# An antibody Fv against a Dyadobacter UPF0278 protein

The target was a Dyadobacter DNA-binding protein of the UPF0278 family, possibly a single domain of it: MDQLDSFDRDIHSMTGFIENIENALALLSLDCNADPAVYAELVRNKMDYAGLLEDVKKKREAYIVSRQQNATGKATAATKKEYDRRNKAYLSTRSNYLKPGDN

The starting Fv: VH: EVQLVESGGGLIQPGGSLRLSCSASEFFSLLDVFTWVRQAPGKGLEWVSIIKFYERTNYADSVKGRFSISRDDSRNTLYLQMNSLRAEDTAVYYCARLIPDPDSSYFGGALDIWGQGTMVTVSS VL: QSALTQPPSASGSPGQSVTISCTGTRSNVALGNYISWYQQHPGKAPKLIISEGSKRPSGVPARFSGSKSGNRASLTVSGLQTEDEADYYCSSSSILLSRPVFGTGTKVTVL

This is the structural model for those sequences.
């Protein structure tokens, strides 16, 4: 199972829970006998799921960026020849060290 | 398939303390909800405690202030710390997983996985 | 804590049907609470047999059926067999998942 599929399943589940809470809040708003403590607890639960959803979305974006950097890293071997050519000119004029391909 | 195994039950005097453990065969998901349910000899099922993500907990009125539920996701283990034990706390204690259903028209979930239980006897 | 009300016992002969009621209180009915049913044989852990009022998990015989209307749920065991002799509990959980409630339990006897 792809890691993106796992993130997407979790995002789907949390989105569903948030929608269910929103529907419950709407129903309670129409009920003049509703307990205010139940309403407040639903709002807290909605905020908790929303926070977790944002955390998972951030992890998903970080995973996509990391995946792109790994693909770029494979292409870096192909560009190492160009890096080494430029580095010859650079190193001949500097007294300080440089670590080519150190990644 | 997830399996739950309780441990830590035994005989204790009133006023004593016990810590129950519930080990899971698989990693806890952040969305997993866990409960403790007890059953006194010859009696019905009684919900004791629940724990959700962000360490959100709740307790039956009969145990509030005396019992504390916690989870250690790195060890796949759920705990129930029981303090100031009383004779009426004598029961088999089950841990169970509650599966929330985000696609249902109704909110909540079912206790789909139960452990085999661990016996706690509080007697002088 | 509030409980769902069930008859204390029910009985039937092999092949007959038994229906168990589960009636909620106001505190555990609002917001379309999730209803589930559990079977417990002596000395064993409870087992989920009906979820969401009427759904059967894999491996649960078709003779078990559930329904829900308003603040009342029902479990029917049709074609009663000797192994169906057990205690049966309904349960309600809410969107808050903070106070699930169990029914008082029904002992089913197969005559």
């Amino acid at each position: 199972m792809d890691q993106l599929d796992s993130f997407d399943r979790d995002i789907h589940s949390m989105t569903g829970f948030i929608e269910n809470i929103e529907n419950a809040l709407a129903l309670l708003s129409l009920d003049c006998n509703a307990d205010p403590a139940v309403y407040a607890e639903l709002v807290r639960n909605k905020m908790d799921y929303a926070g977790l959803l944002e955390d998972v979305k951030k992890k998903r974006e970080a995973y996509i960026v990391s995946r792109q950097q790994n693909a770029t890293g494979k292409a870096t071997a192909a560009t190492k020849k160009e890096y080494d050519r430029r580095n010859k000119a650079y190193l001949s004029t500097r007294s300080n060290y440089l670590k080519p391909g150190d990644n | 398939e997830v399996q739950l195994v309780e441990s830590g039950g035994g005989l204790i005097q009133p006023g004593g303390s016990l810590r129950l453990s519930c080990s899971a065969s698989e990693f806890f998901s952040l969305l997993d909800v866990f409960t403790w349910v007890r059953q006194a000899p010859g009696k019905g099922l009684e919900w004791v405690s629940i724990i959700k993500f962000y360490e959100r907990t709740n307790y039956a009125d009969s145990v509030k202030g005396r019992f504390s539920i916690s989870r250690d996701d790195s060890r796949n283990t759920l705990y129930l710390q029981m303090n100031s034990l009383r004779a009426e706390d004598t029961a088999v204690y089950y841990c169970a997983r509650l599966i929330p259903d985000p696609d249902s028209s109704y909110f909540g979930g079912a206790l789909d996985i139960w452990g085999q239980g661990t016996m706690v006897t509080v007697s002088s | 804590q509030s409980a769902l009300t069930q008859p204390p016992s029910a009985s039937g002969s092999p092949g007959q049907s038994v229906t168990i009621s589960c009636t909620g209180t106001r505190s555990n009915v609002a917001l379309g609470n999730y209803i589930s049913w559990y079977q417990q044989h002596p000395g064993k852990a409870p087992k989920l047999i009906i979820s969401e009022g009427s759904k059967r998990p894999s491996g649960v015989p078709a003779r078990f059926s559930g329904s829900k209307s308003g603040n009342r749920a029902s479990l029917t065991v049709s074609g009663l067999q000797t192994e169906d002799e057990a205690d049966y509990y309904c349960s309600s959980s809410s969107i808050l998942l903070s106070r699930p409630v169990f029914g008082t339990g029904t002992k089913v006897t197969v005559l």

The site was largely helical. CDR-H1 touched target Met14, CDR-H2 lay against Asn45, Asp48, Tyr49 and Leu52, and CDR-H3 covered Ser13 to Ala24. CDR-L3 reached Asn20, Ile21, Glu41 and Leu42.

Binder residues are marked VH or VL, unmarked residues belong to the target, and numbering is sequential along each chain. Each round was compared with the template, the best design up to that point. All structures and outcomes here were computed, and no affinity was measured.

## The heavy-chain loops

Round 1 made VH F107P, replacing a ring that rested on Asn20 and Ala24. The substitution was predicted to be harmless, though no gain. Proline kept only the Asn20 contact, and the pose shifted, costing VH Pro102 its backbone hydrogen bond to Asn20. The ring appeared dispensable in this template.

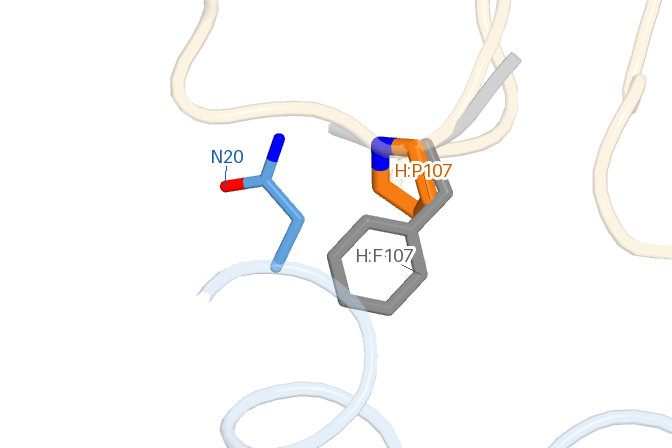
VH F107P beside Asn20, with the old binder laid onto the new pose; close-ups show old side chains in gray, new ones in orange and target residues in blue. The close-ups each come from a single predicted structure, whose polar contacts are dashed; the discussion ignores those that don't recur across predictions.

Round 2 combined VH L31W and F53D. The leucine had touched Met14, and the phenylalanine Asp48, Tyr49 and Leu52. Computed binding went down, and no reliable pose emerged. Aspartate could have been repelled by Asp48, or tryptophan could have been too bulky.

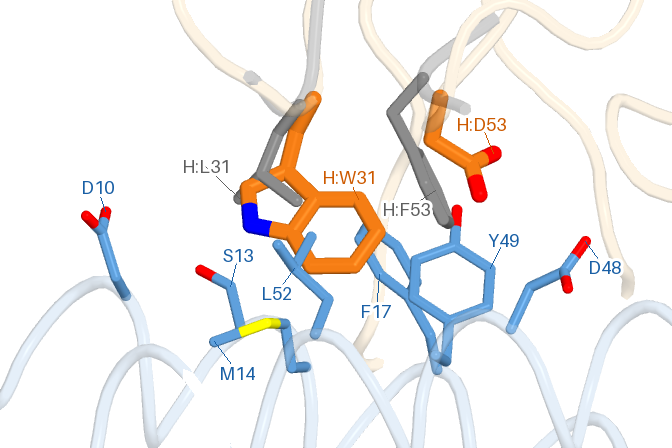
VH L31W and F53D laid onto the earlier pose, with Met14, Asp48, Tyr49 and Leu52.

In round 3, VH R56E reversed the charge of an arginine that paired with Asp48 while lying near Arg44. This was predicted to be harmful, and the binder's placement became uncertain. Trading a salt bridge for repulsion from Asp48 probably outweighed any attraction to Arg44.

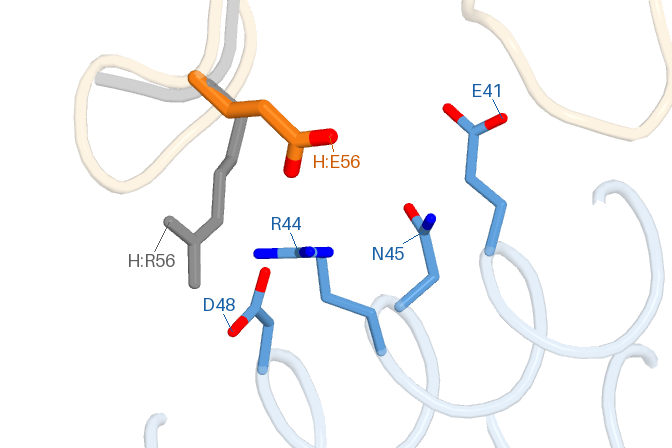
VH R56E laid onto the earlier pose, near Arg44 and Asp48.

Round 4 replaced two rings through VH F53P and F107L, the first from the Tyr49 and Leu52 patch, the second from Asn20 and Ala24. The variant was predicted to bind worse and had no dependable pose. Proline may have distorted CDR-H2, but its effect was not isolated.

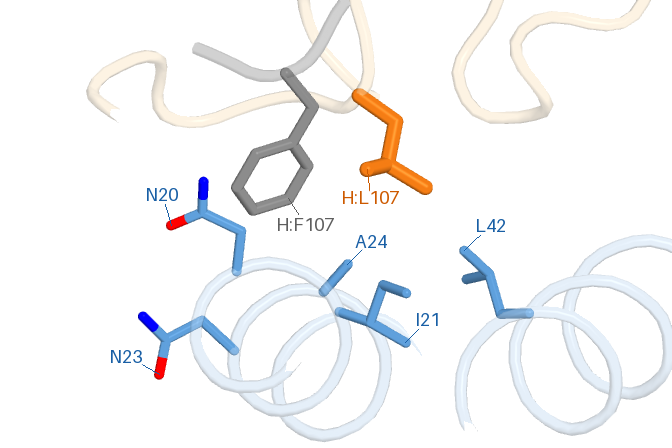
VH F107L laid onto the earlier pose, near Asn20, Ile21 and Ala24.

Round 5 tested VH F53A alone, trimming the side chain that lay on Asp48, Tyr49 and Leu52. Computed binding fell, again without a trustworthy structure. A methyl group was probably too small to cover this mostly hydrophobic patch.

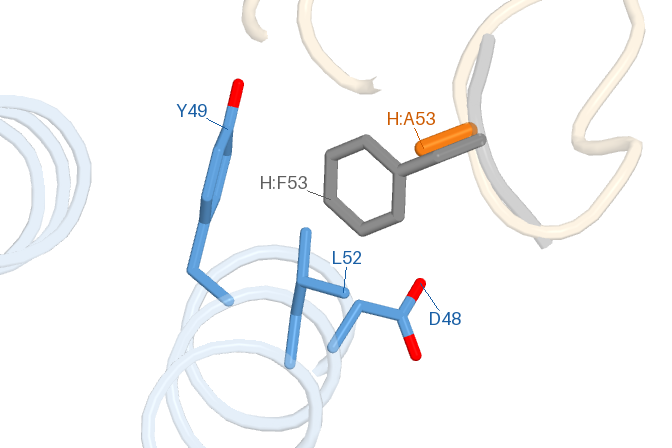
VH F53A laid onto the earlier pose, facing Asp48, Tyr49 and Leu52.

Round 6 paired VH F53Y, at the same patch, with VH P102Y. The proline had fitted against Ser13, Gly16 and Phe17, with a backbone hydrogen bond to Asn20. The pair was predicted to be harmful and left the pose unresolved. The added hydroxyl might have fitted poorly, or CDR-H3 might have needed its compact, rigid proline.

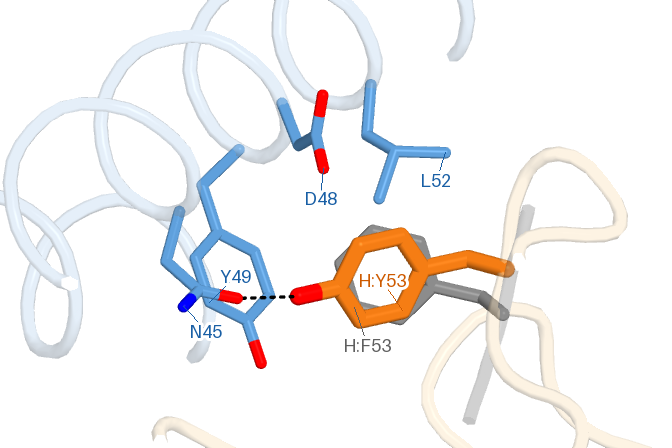
VH F53Y with Asn45, Asp48, Tyr49 and Leu52.

Round 7 introduced VH F107Q at the contact with Asn20 and Ala24. Computed binding held about level. Glutamine lay against Asn20 and hydrogen-bonded to its backbone. In the shifted pose, VL Leu96 reached Phe17 and VL Arg99 formed a salt bridge with Glu41, perhaps offsetting the lost ring.

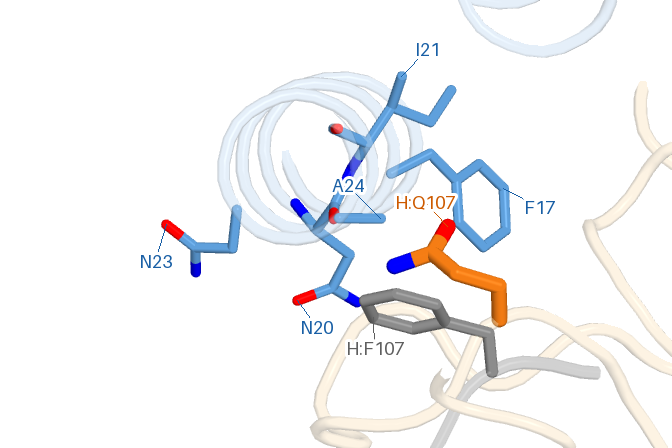
VH F107Q among Phe17, Asn20, Ile21 and Ala24.

## CDR-H1 and its neighbors

Round 8 brought together VH L30Y and F53V. The leucine had only grazed Leu52, while the phenylalanine covered Asp48, Tyr49 and Leu52. The variant was predicted to bind better and became the template.

VH Tyr30 hydrogen-bonded to Asp10 and spread over Met14, Leu52, Val56 and Tyr90, while VH Val53 retained Tyr49 and Leu52. As the pose moved, VH Lys52 gained a salt bridge and VL Ser98 a hydrogen bond, both to Glu41, but VH Tyr54 and VH Pro102 lost hydrogen bonds. Tyrosine plausibly filled unused surface while valine preserved hydrophobic cover, although neither was tested alone.

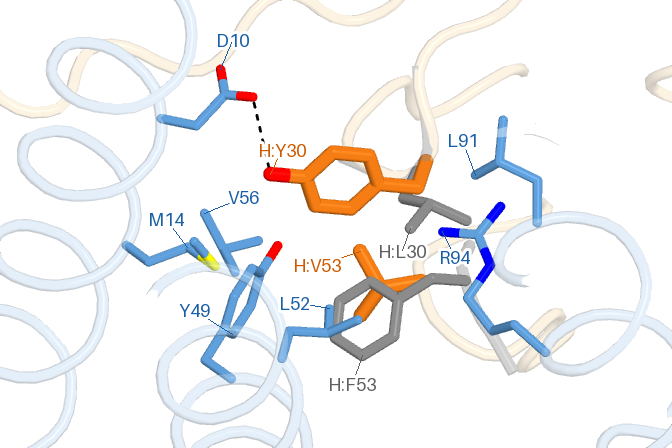
VH L30Y and F53V near Asp10, Met14, Tyr49, Leu52 and Val56, with the old binder laid onto the new pose.

Round 9 made VH Y30Q, at the contact spanning Asp10 to Val56 and Tyr90, and VL S98N, at the hydrogen bond to Glu41. Computed binding went down. Asparagine preserved that bond, but glutamine touched only Leu52 in a shifted pose. This suggested that the missing ring and hydroxyl were the larger cost.

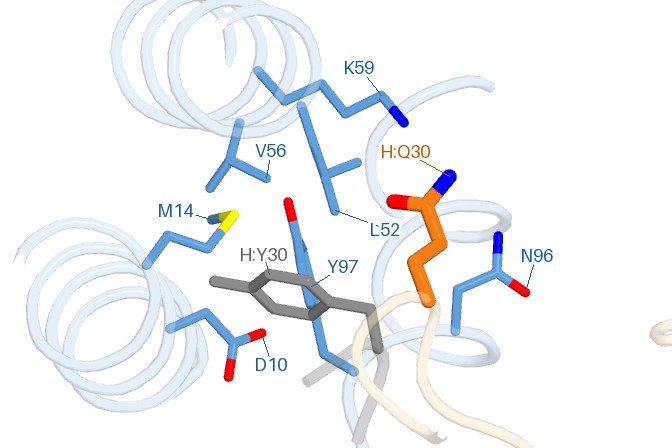
VH Y30Q with Asp10, Met14, Leu52 and Val56.

## CDR-H3 and the Glu41 side

In round 10, VH Y106W enlarged a residue that just brushed Asn20. It was predicted to be neutral. Tryptophan settled against Asn20 and VL Ser98 drew closer to Glu41, but extra contact with these polar residues apparently added little.

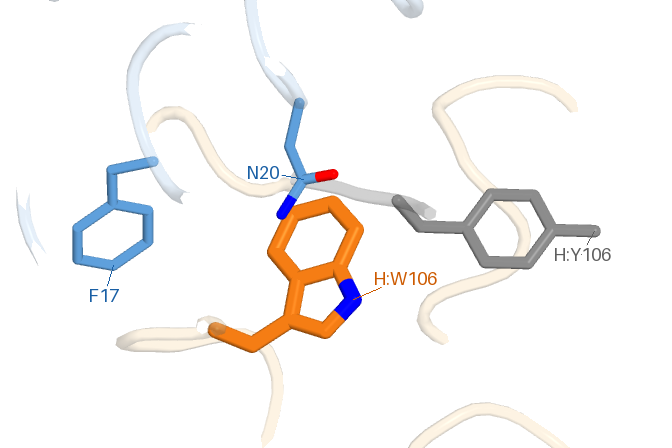
VH Y106W near Phe17 and Asn20, with the old binder laid onto the new pose.

Round 11 combined VH K52L, at the salt bridge to Glu41, with VH F107L, at Asn20 and Ala24. This variant was predicted to bind worse. VH Leu52 made no lasting contact, whereas VH Leu107 moved onto Phe17 and Ile21, and VH Arg56 gained a hydrogen bond to Asn45. Since position 107 had tolerated other residues, the lost charge pair was the likelier cause.

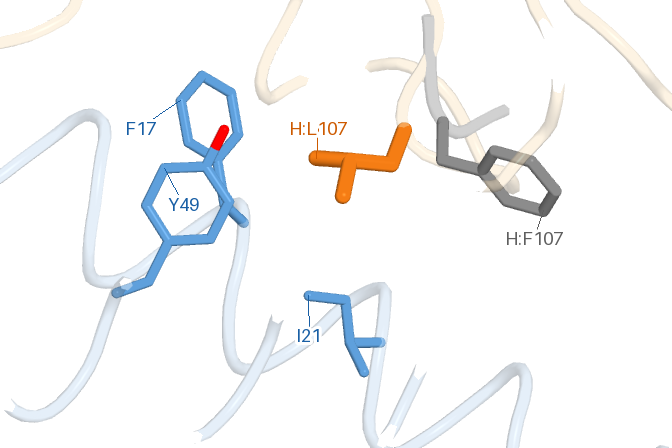
VH F107L with Phe17, Ile21 and Tyr49, the old binder laid onto the new pose.

Round 12 made VH P100L, changing a proline that sat on Phe17. Computed binding went up sharply, and this design became the template. Leucine still lay on Phe17, but the pose shifted. VH Tyr54 and VH Pro102 regained hydrogen bonds to the Leu52 backbone and Asn20, respectively, and VH Phe107 reached Tyr49. VL Leu96 lost its hold on Ile21 and Asn45. Leucine may have fitted the aromatic ring better while freeing the loop's backbone.

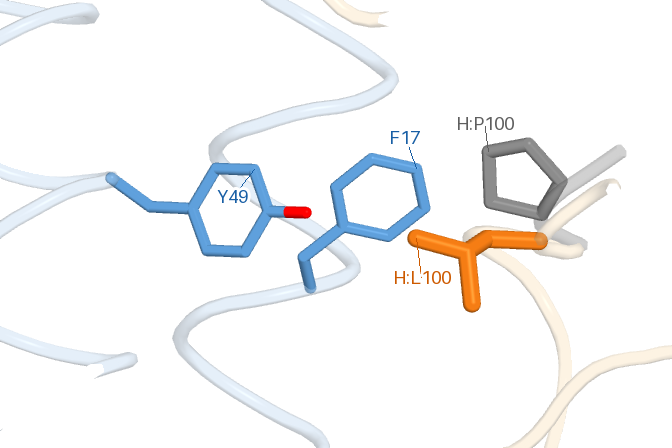
VH P100L beside Phe17 and Tyr49.

Round 13 placed VL L96D at a position that now had no consistent target contact. It was predicted to be helpful and was carried into the template. Aspartate lay against Val38, Glu41 and Leu42, with a backbone hydrogen bond to Asn45. VL Ile95 reached Ala24, while VH Pro102 lost its bond to Asn20 and VH Phe107 left Phe17. An acid beside Glu41 is not an obvious match, so the benefit may have come from reseating CDR-L3.

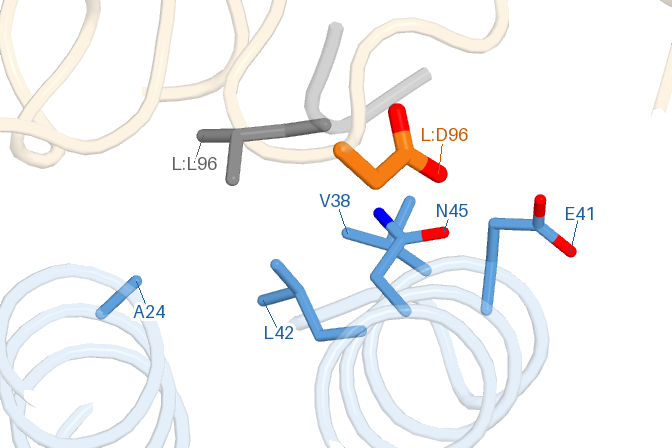
VL L96D with Ala24, Val38, Glu41, Leu42 and Asn45.

## Around Asn20 and Asp48

Round 14 tried VH S105R and Y106W. Both original residues skimmed Asn20, and the serine also skimmed Asn23. Computed binding was essentially unchanged. The larger side chains hardly reached Asn20, suggesting that they lay outside the working interface.

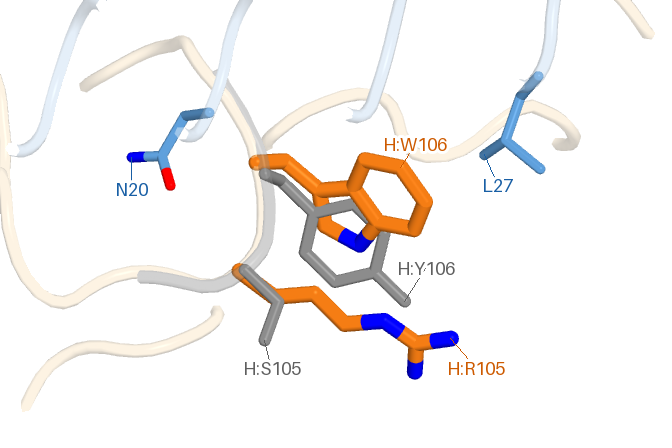
VH S105R and Y106W near Asn20 and Leu27.

Round 15 joined VH F28Y, at a position without stable contact, to VH R56K. The arginine had lain against Arg44 and formed a salt bridge with Asp48. The pair was predicted to be very harmful, and no reliable pose was found. Lysine kept the charge but may have lacked the reach and flat bonding surface of arginine. An indirect effect of VH Tyr28 could not be excluded.

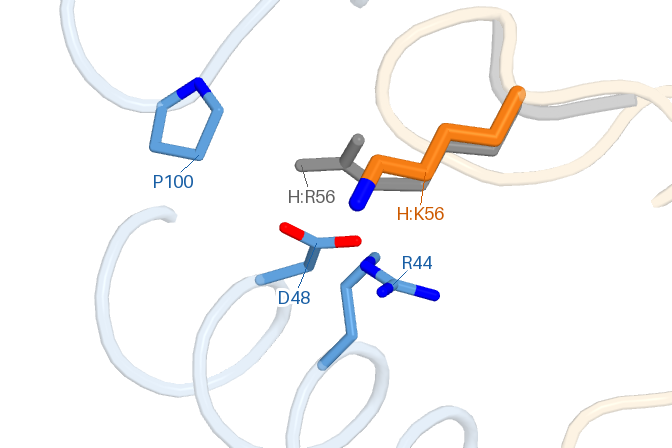
VH R56K laid onto the earlier pose, near Arg44 and Asp48.

In round 16, VH S104D changed a residue whose backbone hydrogen-bonded to Asn20. Computed binding dropped. The bond survived, but the pose shifted and VH Phe107 slid from Asn20, Ile21 and Tyr49 onto Ala24 and Leu27. The added charge, next to VH Asp103, may have disturbed the loop.

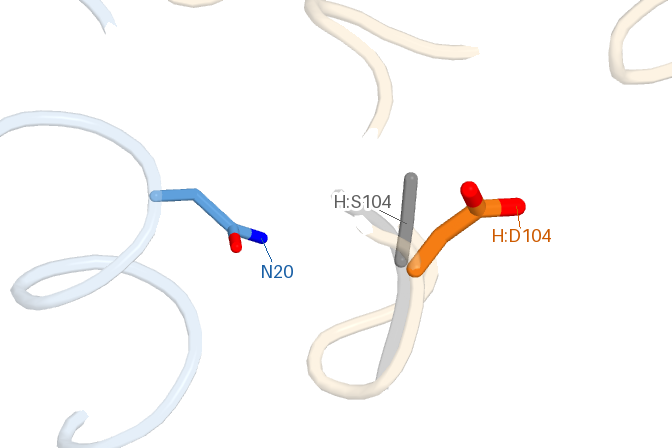
VH S104D beside Asn20.

## The whole interface

The best design came from round 13 and carried VH L30Y, F53V and P100L with VL L96D. It was predicted to bind far better than the starting Fv, with a confidently modelled interface.

Its sequences: VH: EVQLVESGGGLIQPGGSLRLSCSASEFFSYLDVFTWVRQAPGKGLEWVSIIKVYERTNYADSVKGRFSISRDDSRNTLYLQMNSLRAEDTAVYYCARLILDPDSSYFGGALDIWGQGTMVTVSS VL: QSALTQPPSASGSPGQSVTISCTGTRSNVALGNYISWYQQHPGKAPKLIISEGSKRPSGVPARFSGSKSGNRASLTVSGLQTEDEADYYCSSSSIDLSRPVFGTGTKVTVL

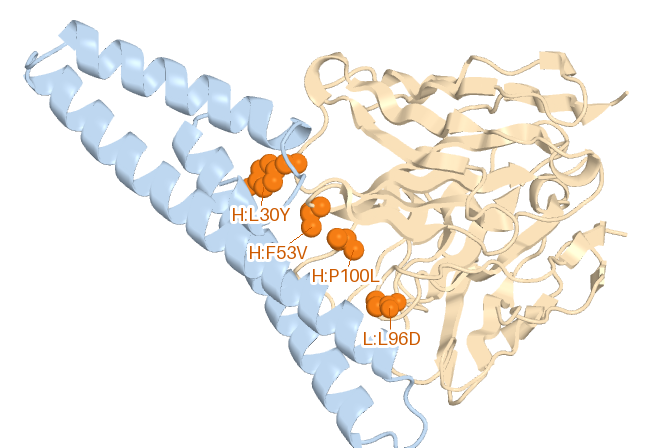
The final complex, with the target in pale blue, the binder in pale orange and side chains that differ from the start as orange spheres.

The predictions favored hydrophobic cover over Phe17, Tyr49 and Leu52. Leucine at VH 100 suited Phe17 much better than proline. Tyrosine at VH 30, reaching Leu52 and Val56 and hydrogen-bonding to Asp10, worked alongside valine at VH 53. Beside these, the models favored VH Arg56 against Asp48 and VH Lys52 against Glu41. Backbone hydrogen bonds held Asn20 through VH Asp101 and Ser104, and Asn45 through VL Asp96.

The predictions argued against alanine at VH 53 and acids at VH 56 or 104. Less certainly, because they came from paired substitutions, they also disfavored giving up VH Tyr30, Lys52 or Pro102, or using lysine at VH 56. Extra bulk at VH 105 and 106 brought no computed benefit, and VH 107 tolerated proline or glutamine in the starting design without improving it.